# Designing a minibinder against a Bacillaceae sulfotransferase

The target is a sulfotransferase family protein from Bacillaceae.

Target sequence: MYKDKTVIFIHIPKTGGTSLAEMIKKHYNPAEVQEVKFASINTIKKINENIKLVTGHHVFGHYQDTGPCVYVTMLRDPVERLISQYYYDKYVLKIDGIARYSLEEYAQLDYNVNLQTKYIAGGTVNVKQAISNLKTFAFFGITEMFSESLVLMEKTFGWKNSPYSKINVNEKKPKIETIPKETIEKIEKANFFDIQLYKWAKKHFEKRLRYNK

Starting binder sequence: GLTEEEMIKLVEKAFEVAYHALFFAGKKGKLVYRIYKPTIDRANKWVEEKGLEEEFKELFENYEALVNKL

Folding the sequences together gives this model.
């Protein structure tokens, strides 16, 4: 039970975090929620008084002088996450600068890869640090096990069961089976640290899920 | 043109890219700037046309910081 602790939700892009954040917010008075919708190097480094939930696209350790707090996040298969990000940029947003990039070329842009490791490690591609930090989180979910993630989160925080409607956020992403195997291998190589992080996280999540049956 | 919903999504993406470029890219900020500059410029222009500069103050601060690095 995490009474009297501020919950800080690290929303990593394209992990289903919008859906999870909406479910978390149902357990809070809106006046107690600080929602950081915009990334910024000059973003507020302090949590406002009376805030009990912070959500946003920020790295671990972004906020200073937090008081008693716990972290929550959502993690996704790194190949699926990258593909989702690419197709969102290319086909949903139609970013001109991305239109000329193949999926393989997009995966080689350093800022696009190992993003989950960078967020959880506090800004660097240090998977050992990311795992160390993740071990201290009150909860993390697995996008591919979303329903199980909700149940486990509710048990972790002692929240009443909430109704869930699936939110479909990516309609233009091809199925991974339709992508050439050599392309998948290149994406995996480029996201090596996220694959290690996700493998650890999924194994740990499944253990925790079994213990809470 | 773009719908208001579509433009809001572009603005959100511009913020995301600015954060990732400034925080993660290090020496590669110029490449990220080139890829997304037209998107950032469109977002800034839309915000200005709608009189929403205060609502999107952080976008302008991130854009200025990126330009000053380049």
């Amino acid at each position: 039970m995490y009474k009297d602790k501020t919950v800080i939700f690290i929303h990593i892009p394209k992990t289903g975090g919008t859906s999870l954040a909406e479910m978390i917010k149902k357990h809070y008075n809106p006046a107690e929620v600080q929602e950081v919708k915009f990334a910024s190097i000059n973003t507020i480094k302090k949590i406002n008084e009376n805030i009990k939930l912070v959500t946003g696209h920020h790295v671990f350790g972004h906020y200073q002088d937090t008081g008693p707090c716990v972290y929550v996040t959502m993690l996704r298969d790194p190949v699926e996450r990258l593909i989702s990000q690419y197709y969102y940029d290319k086909y949903v947003l139609k970013i001109d600068g991305i239109a000329r990039y193949s999926l393989e070329e997009y995966a080689q842009l350093d800022y696009n890869v190992n993003l989950q490791t960078k967020y959880i490690a506090g800004g660097t591609v240090n998977v050992k640090q990311a795992i160390s930090n993740l071990k201290t989180f009150a909860f993390f979910g697995i996008t591919e096990m979303f329903s199980e993630s909700l149940v486990l989160m509710e048990k972790t925080f002692g929240w009443k069961n909430s109704p869930y409607s699936k939110i479909n956020v990516n309609e233009k992403k091809p199925k991974i089976e339709t992508i050439p195997k050599e392309t998948i291998e290149k994406i995996e190589k480029a996201n090596f640290f996220d694959i290690q992080l996700y493998k650890w996280a999924k194994k740990h999540f499944e253990k925790r899920l079994r213990y809470n049956k | 043109g773009l719908t208001e919903e579509e433009m809001i999504k572009l603005v959100e993406k511009a913020f995301e890219v600015a954060y990732h470029a400034l925080f993660f890219a290090g020496k590669k900020g110029k490449l990220v700037y080139r890829i997304y500059k037209p998107t950032i410029d469109r977002a800034n222009k839309w915000v200005e046309e709608k009189g929403l500069e205060e609502e999107f103050k952080e976008l302008f601060e991130n854009y200025e910081a990126l330009v000053n690095k380049l």

All structures and outcomes described here are computed predictions, and none comes from an experiment.

## The binder's second and third helices

What does isoleucine in place of Thr39, in the binder's second helix, do to the starting design? The variant ranks about the same. Threonine rests against the target's Ile95, and so does isoleucine. Both side chains branch close to the backbone, and the extra hydrophobic surface apparently adds little here. The starting design remains the baseline, the best design so far, against which each round is compared.

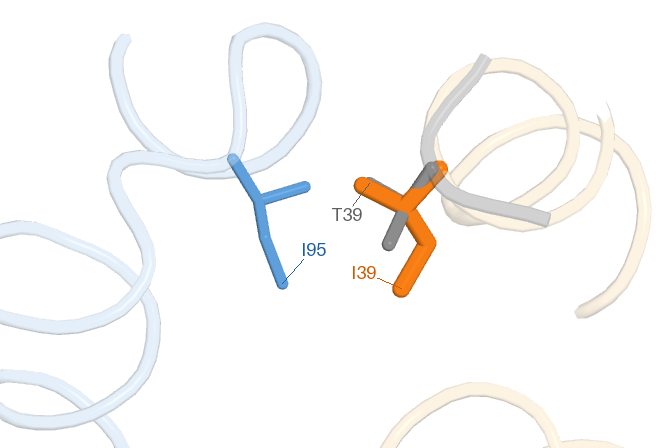
Isoleucine in place of Thr39 beside the target's Ile95, with the old side chain gray, the new one orange and the target blue. Each close-up shows one of several predicted models, with close polar atoms joined by dashes; only those that persist from model to model count as bonds in the text.

How does the binder fare with threonine in place of Ala65, in its third helix? Predicted affinity is essentially unchanged. Alanine has no lasting contact with the target, and threonine only grazes the target's Asn42. The position seems too peripheral for a slightly larger, more polar side chain to matter, and Ala65 stays.

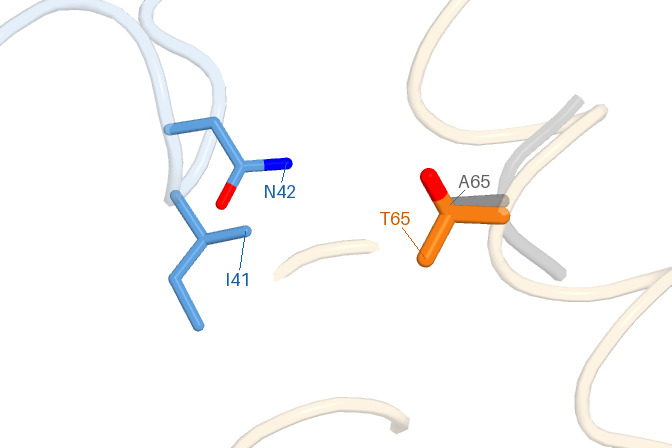
Threonine in place of Ala65, with the target's Ile41 and Asn42.

## The loop between the first two helices

What follows from glutamine in place of Lys28, in the binder's loop? The modelled interface improves greatly. Lysine lies against the target's Asp110 but forms no salt bridge with it, despite their opposite charges. Glutamine fits against the target's Leu109, Asp110 and Tyr111 and makes a hydrogen bond to the backbone of Asp110. Next door, the backbone of the binder's Lys27 also gains a hydrogen bond to that aspartate.

A neutral amide can both donate and accept hydrogen bonds, which probably suits this stretch of target backbone better than a long, charged side chain. The gain comes even though the binder's Tyr36 loses its hydrogen bond to the target's Tyr111. Gln28 joins the baseline.

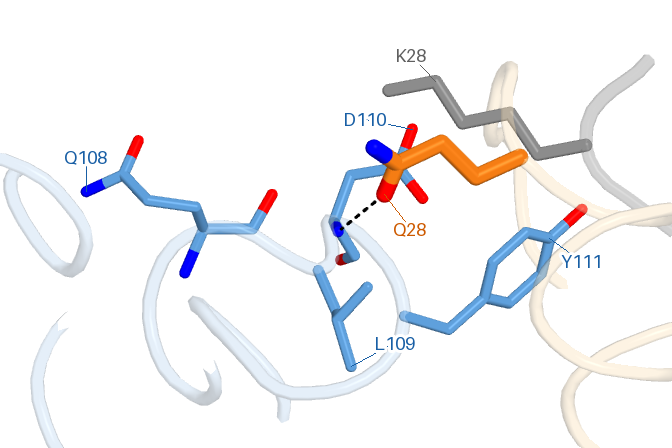
Glutamine in place of Lys28, with the target's Gln108, Leu109, Asp110 and Tyr111.

## The face of the first helix

Does alanine in place of Val17, in the binder's first helix, make a difference? Yes, the design ranks better. Valine has no steady partner on the target, whereas the smaller alanine touches the target's Tyr111. Elsewhere, the binder's Ile35 gains a hydrogen bond between its backbone and that of the target's Gly97, and the binder's Pro38 meets the target's Asp96. Alanine favors helices and takes up less room, so it may let the two proteins settle closer. The baseline now carries Ala17 and Gln28.

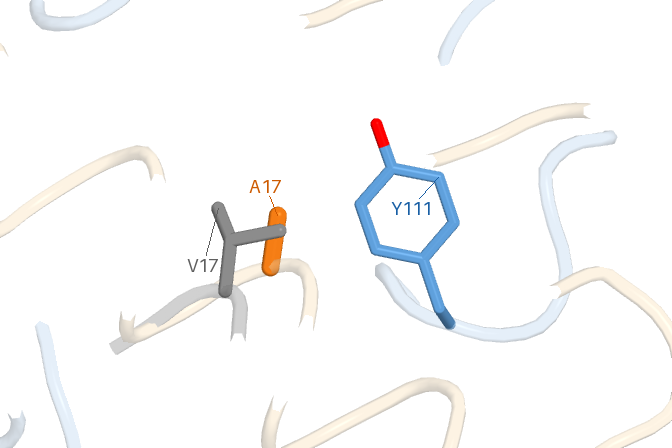
Alanine in place of Val17, with the target's Tyr111.

What happens one position earlier, with tyrosine in place of Glu16? The ranking holds level. Glutamate touches the target's Pro13 and Phe38, while tyrosine touches its Lys37 and Phe38. The binder's Lys13 loses its salt bridge to the target's Asp89, but the binder's Ala21 and Phe24 reach the target's Tyr111. These exchanges may roughly cancel, and the baseline keeps Glu16.

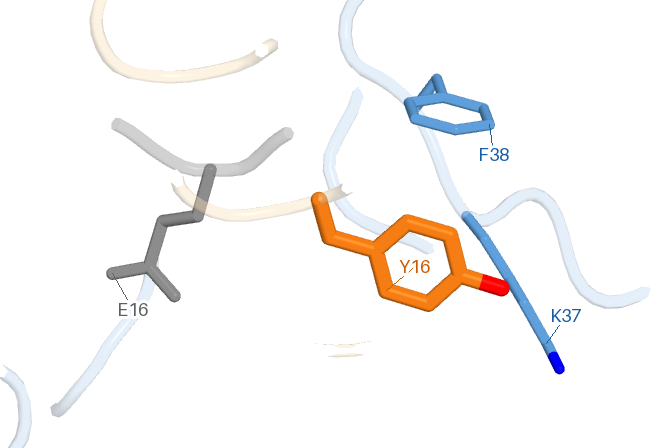
Tyrosine in place of Glu16, with the target's Lys37 and Phe38 and the old binder laid onto the new pose.

What is the effect of glutamate in place of Phe24, farther along the same helix? Predicted affinity is far lower. The phenylalanine ring sits among the target's Val59, Leu115, Lys118, Tyr119 and Gly123. Glutamate holds none of these contacts, forms no salt bridge with that lysine, and the binder shifts its pose. The likely reason is that this largely nonpolar patch cannot repay the cost of stripping water from a carboxylate. Phe24 is retained.

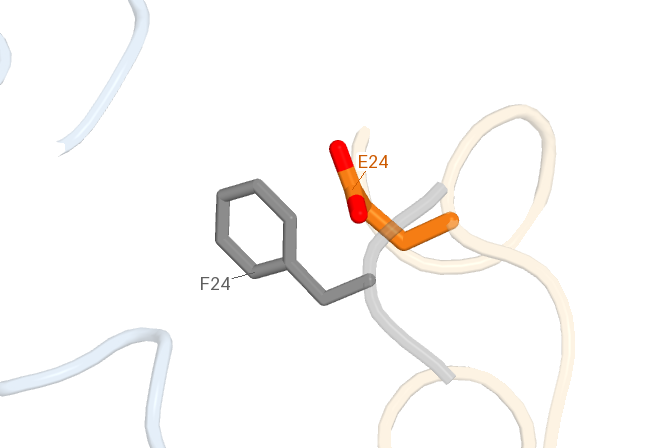
Glutamate in place of Phe24, with the old binder laid onto the new pose and no target residue near enough to draw.

How does tyrosine in place of His20, a turn back along the helix, compare with the baseline? It ranks far worse. Both rings lie against the target's Tyr111, Leu115 and Tyr119, but only histidine makes a hydrogen bond to Tyr119. Tyrosine is longer and carries its polar group at the tip, so the site probably depends on the compact histidine ring and the placement of its nitrogens. The change is dropped.

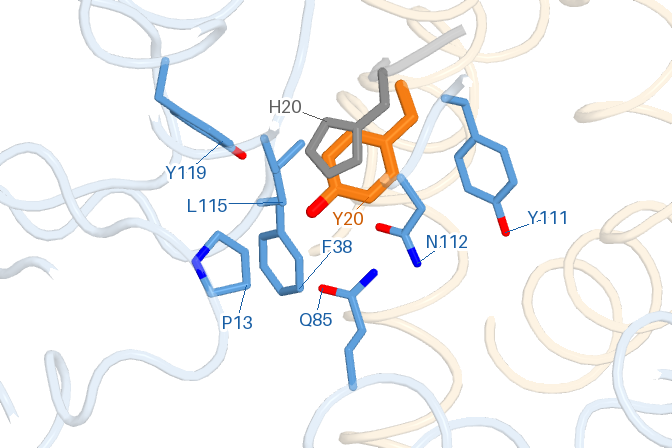
Tyrosine in place of His20, with the target's Pro13, Phe38, Gln85, Tyr111, Asn112, Leu115 and Tyr119.

## Beside the target's Asp96

What comes of threonine in place of Pro38, in the binder's second helix? The modelled interface is about as good as before. Either residue leans on the target's Asp96, and the threonine hydroxyl adds no hydrogen bond to it. Removing a proline can steady a helix, but no benefit shows in this round, so Pro38 remains.

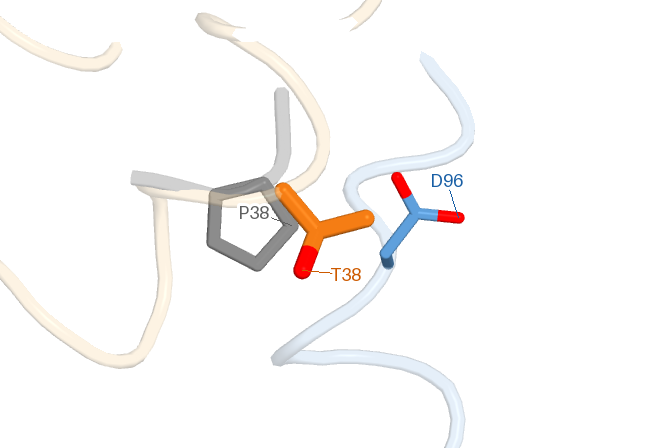
Threonine in place of Pro38, with the target's Asp96.

## Around the target's Phe38

Does serine in place of Glu16 alter the binder's standing? It makes no appreciable difference. Glutamate's contacts with the target's Pro13 and Phe38 give way to a light brush against its Phe38 and Ala39. The binder's Glu12 gains a salt bridge with the target's Lys37, while the binder's Lys13 loses its bridge to the target's Asp89. Since both tyrosine and serine are tolerated, position 16 appears to demand neither a particular size nor a charge. The baseline is unchanged.

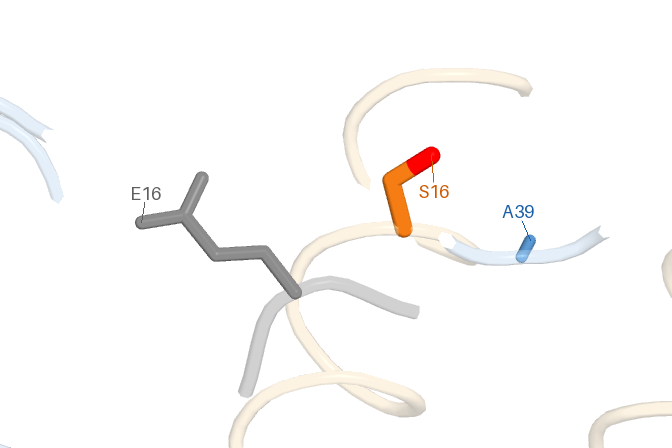
Serine in place of Glu16, with the target's Ala39 and the old binder laid onto the new pose.

Where does threonine in place of Tyr19, in the first helix, leave the binder? Predicted affinity stays about level. Tyrosine spans the target's Phe38, Ile41 and Val59, while the short threonine reaches only Phe38. The binder's Phe23 also comes to rest on that target ring, which may offset the lost surface. The change is not carried forward.

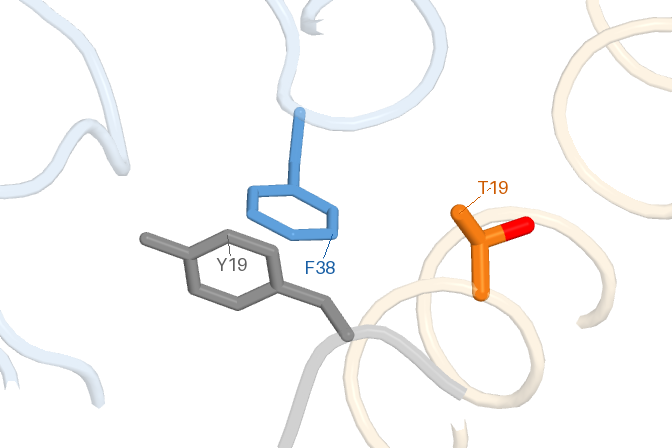
Threonine in place of Tyr19, with the target's Phe38 and the old binder laid onto the new pose.

And what about leucine in place of Tyr19? This too ranks alongside the baseline. Leucine contacts the target's Phe38 and Ala39, and the binder's pose shifts. Tyrosine, threonine and leucine all keep the contact with Phe38, which suggests that the ring and its longer reach are dispensable. Tyr19 stays.

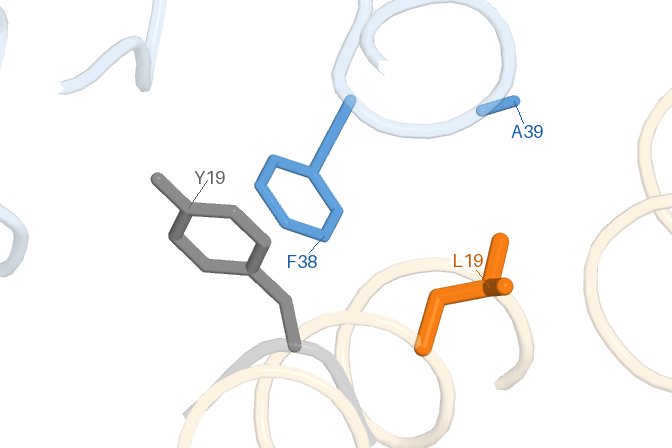
Leucine in place of Tyr19, with the target's Phe38 and Ala39 and the old binder laid onto the new pose.

What does tryptophan in place of Phe15 do on the same binder helix? It is expected to reduce affinity sharply. Tryptophan keeps phenylalanine's contacts with the target's Phe38 and Ala39 and even adds a hydrogen bond to the Ala39 backbone, so the local contacts do not explain the result. Elsewhere, the binder's Glu16 parts from the target's Phe38, and the binder's Ala17 from the target's Tyr111. The larger ring may disturb how the helix sits, and the baseline keeps Phe15.

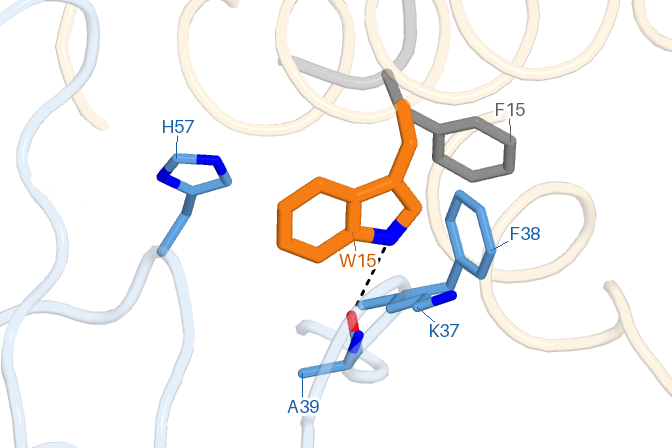
Tryptophan in place of Phe15, with the target's Lys37, Phe38, Ala39 and His57.

How does glutamine in place of Phe23, near the end of that helix, affect the design? The ranking hardly moves. In the baseline, phenylalanine only skims the target's Gly123, so there is probably little to lose. Glutamine touches the target's Phe38 and makes a hydrogen bond to its Asn42, but such a bond may do little more than replace one with water. Phe23 is kept.

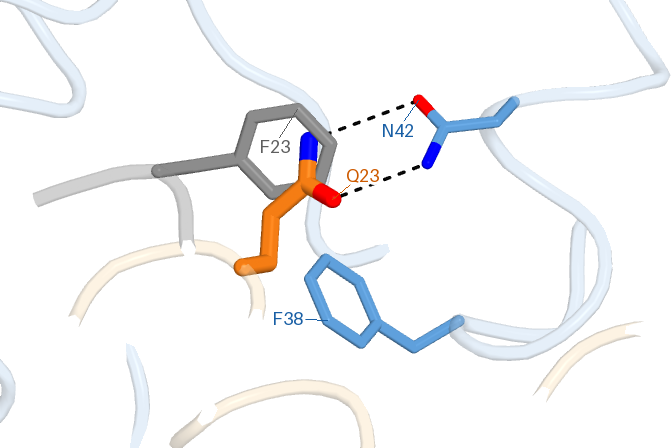
Glutamine in place of Phe23, with the target's Phe38 and Asn42 and the old binder laid onto the new pose.

## Facing the target's Tyr111 and Leu93

What results from arginine in place of Val32, in the binder's second helix? The modelled interface deteriorates severely. Valine sits against the target's Tyr111. Arginine preserves that contact and adds a salt bridge to the target's Asp110, but it also brings its positive charge near the target's Lys118. Repulsion, perhaps with the difficulty of housing a long side chain, plausibly outweighs the new bridge. Val32 remains in the baseline.

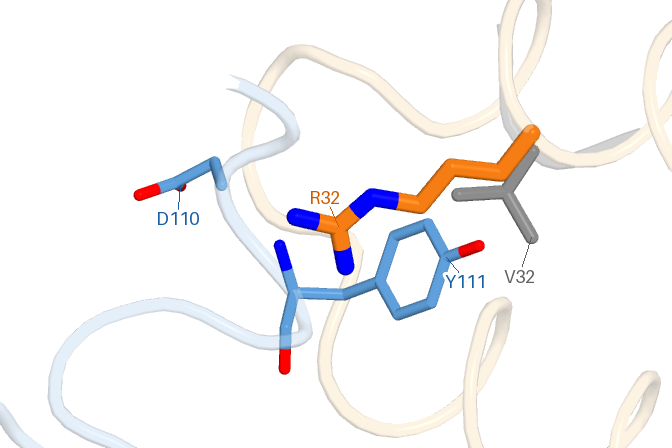
Arginine in place of Val32, with the target's Asp110 and Tyr111.

How does the binder respond to glutamine in place of Ala14, in its first helix? Predicted affinity is higher. Alanine makes no consistent contact, whereas glutamine is long enough to form a hydrogen bond to the backbone of the target's Leu93. The binder's Glu16 also gains hydrogen bonds to the backbone of the target's Phe38 and Ala39. These bonds probably account for the gain, which comes despite the loss of the salt bridge between the binder's Lys13 and the target's Asp89. Gln14 enters the baseline.

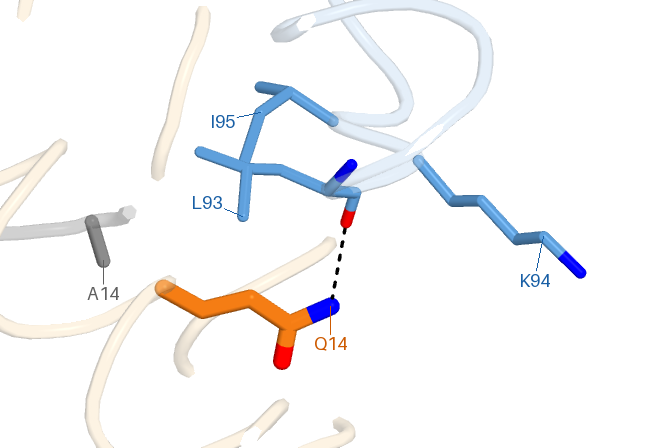
Glutamine in place of Ala14, with the target's Leu93, Lys94 and Ile95 and the old binder laid onto the new pose.

## The interface as a whole

The best design combines glutamine in place of Ala14, alanine in place of Val17 and glutamine in place of Lys28. It ranks far better than the start, and its interface is predicted with confidence.

Final binder sequence: GLTEEEMIKLVEKQFEAAYHALFFAGKQGKLVYRIYKPTIDRANKWVEEKGLEEEFKELFENYEALVNKL

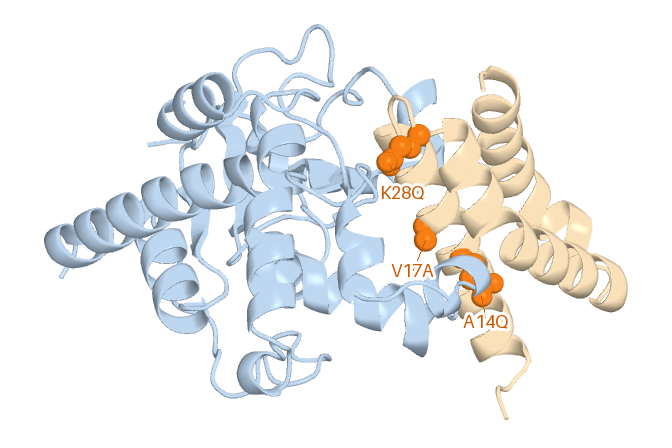
The whole final complex, with the target pale blue, the binder pale orange and the side chains that differ from the start as orange spheres.

The predictions favor a binder built around the target's stretch from Leu109 to Tyr119. On the binder, this means a hydrophobic ring at position 24, a histidine at 20 that bonds to the target's Tyr119, and compact nonpolar residues at 17 and 32 against the target's Tyr111. They also favor glutamines at binder positions 28 and 14, whose amides reach the target's backbone. The binder's Ile35 and Tyr36 add further packing, though no round tests them.

Binder positions 16, 19, 23, 38, 39 and 65 tolerate the changes tried without a predicted gain. The changes to avoid are a negative charge at 24, tyrosine at 20, arginine at 32 and tryptophan at 15, even though Phe15 has no steady target contact in the final model. An added hydrogen bond or salt bridge is not enough by itself: the predictions favor it where the side chain's size and charge also appear to suit its surroundings.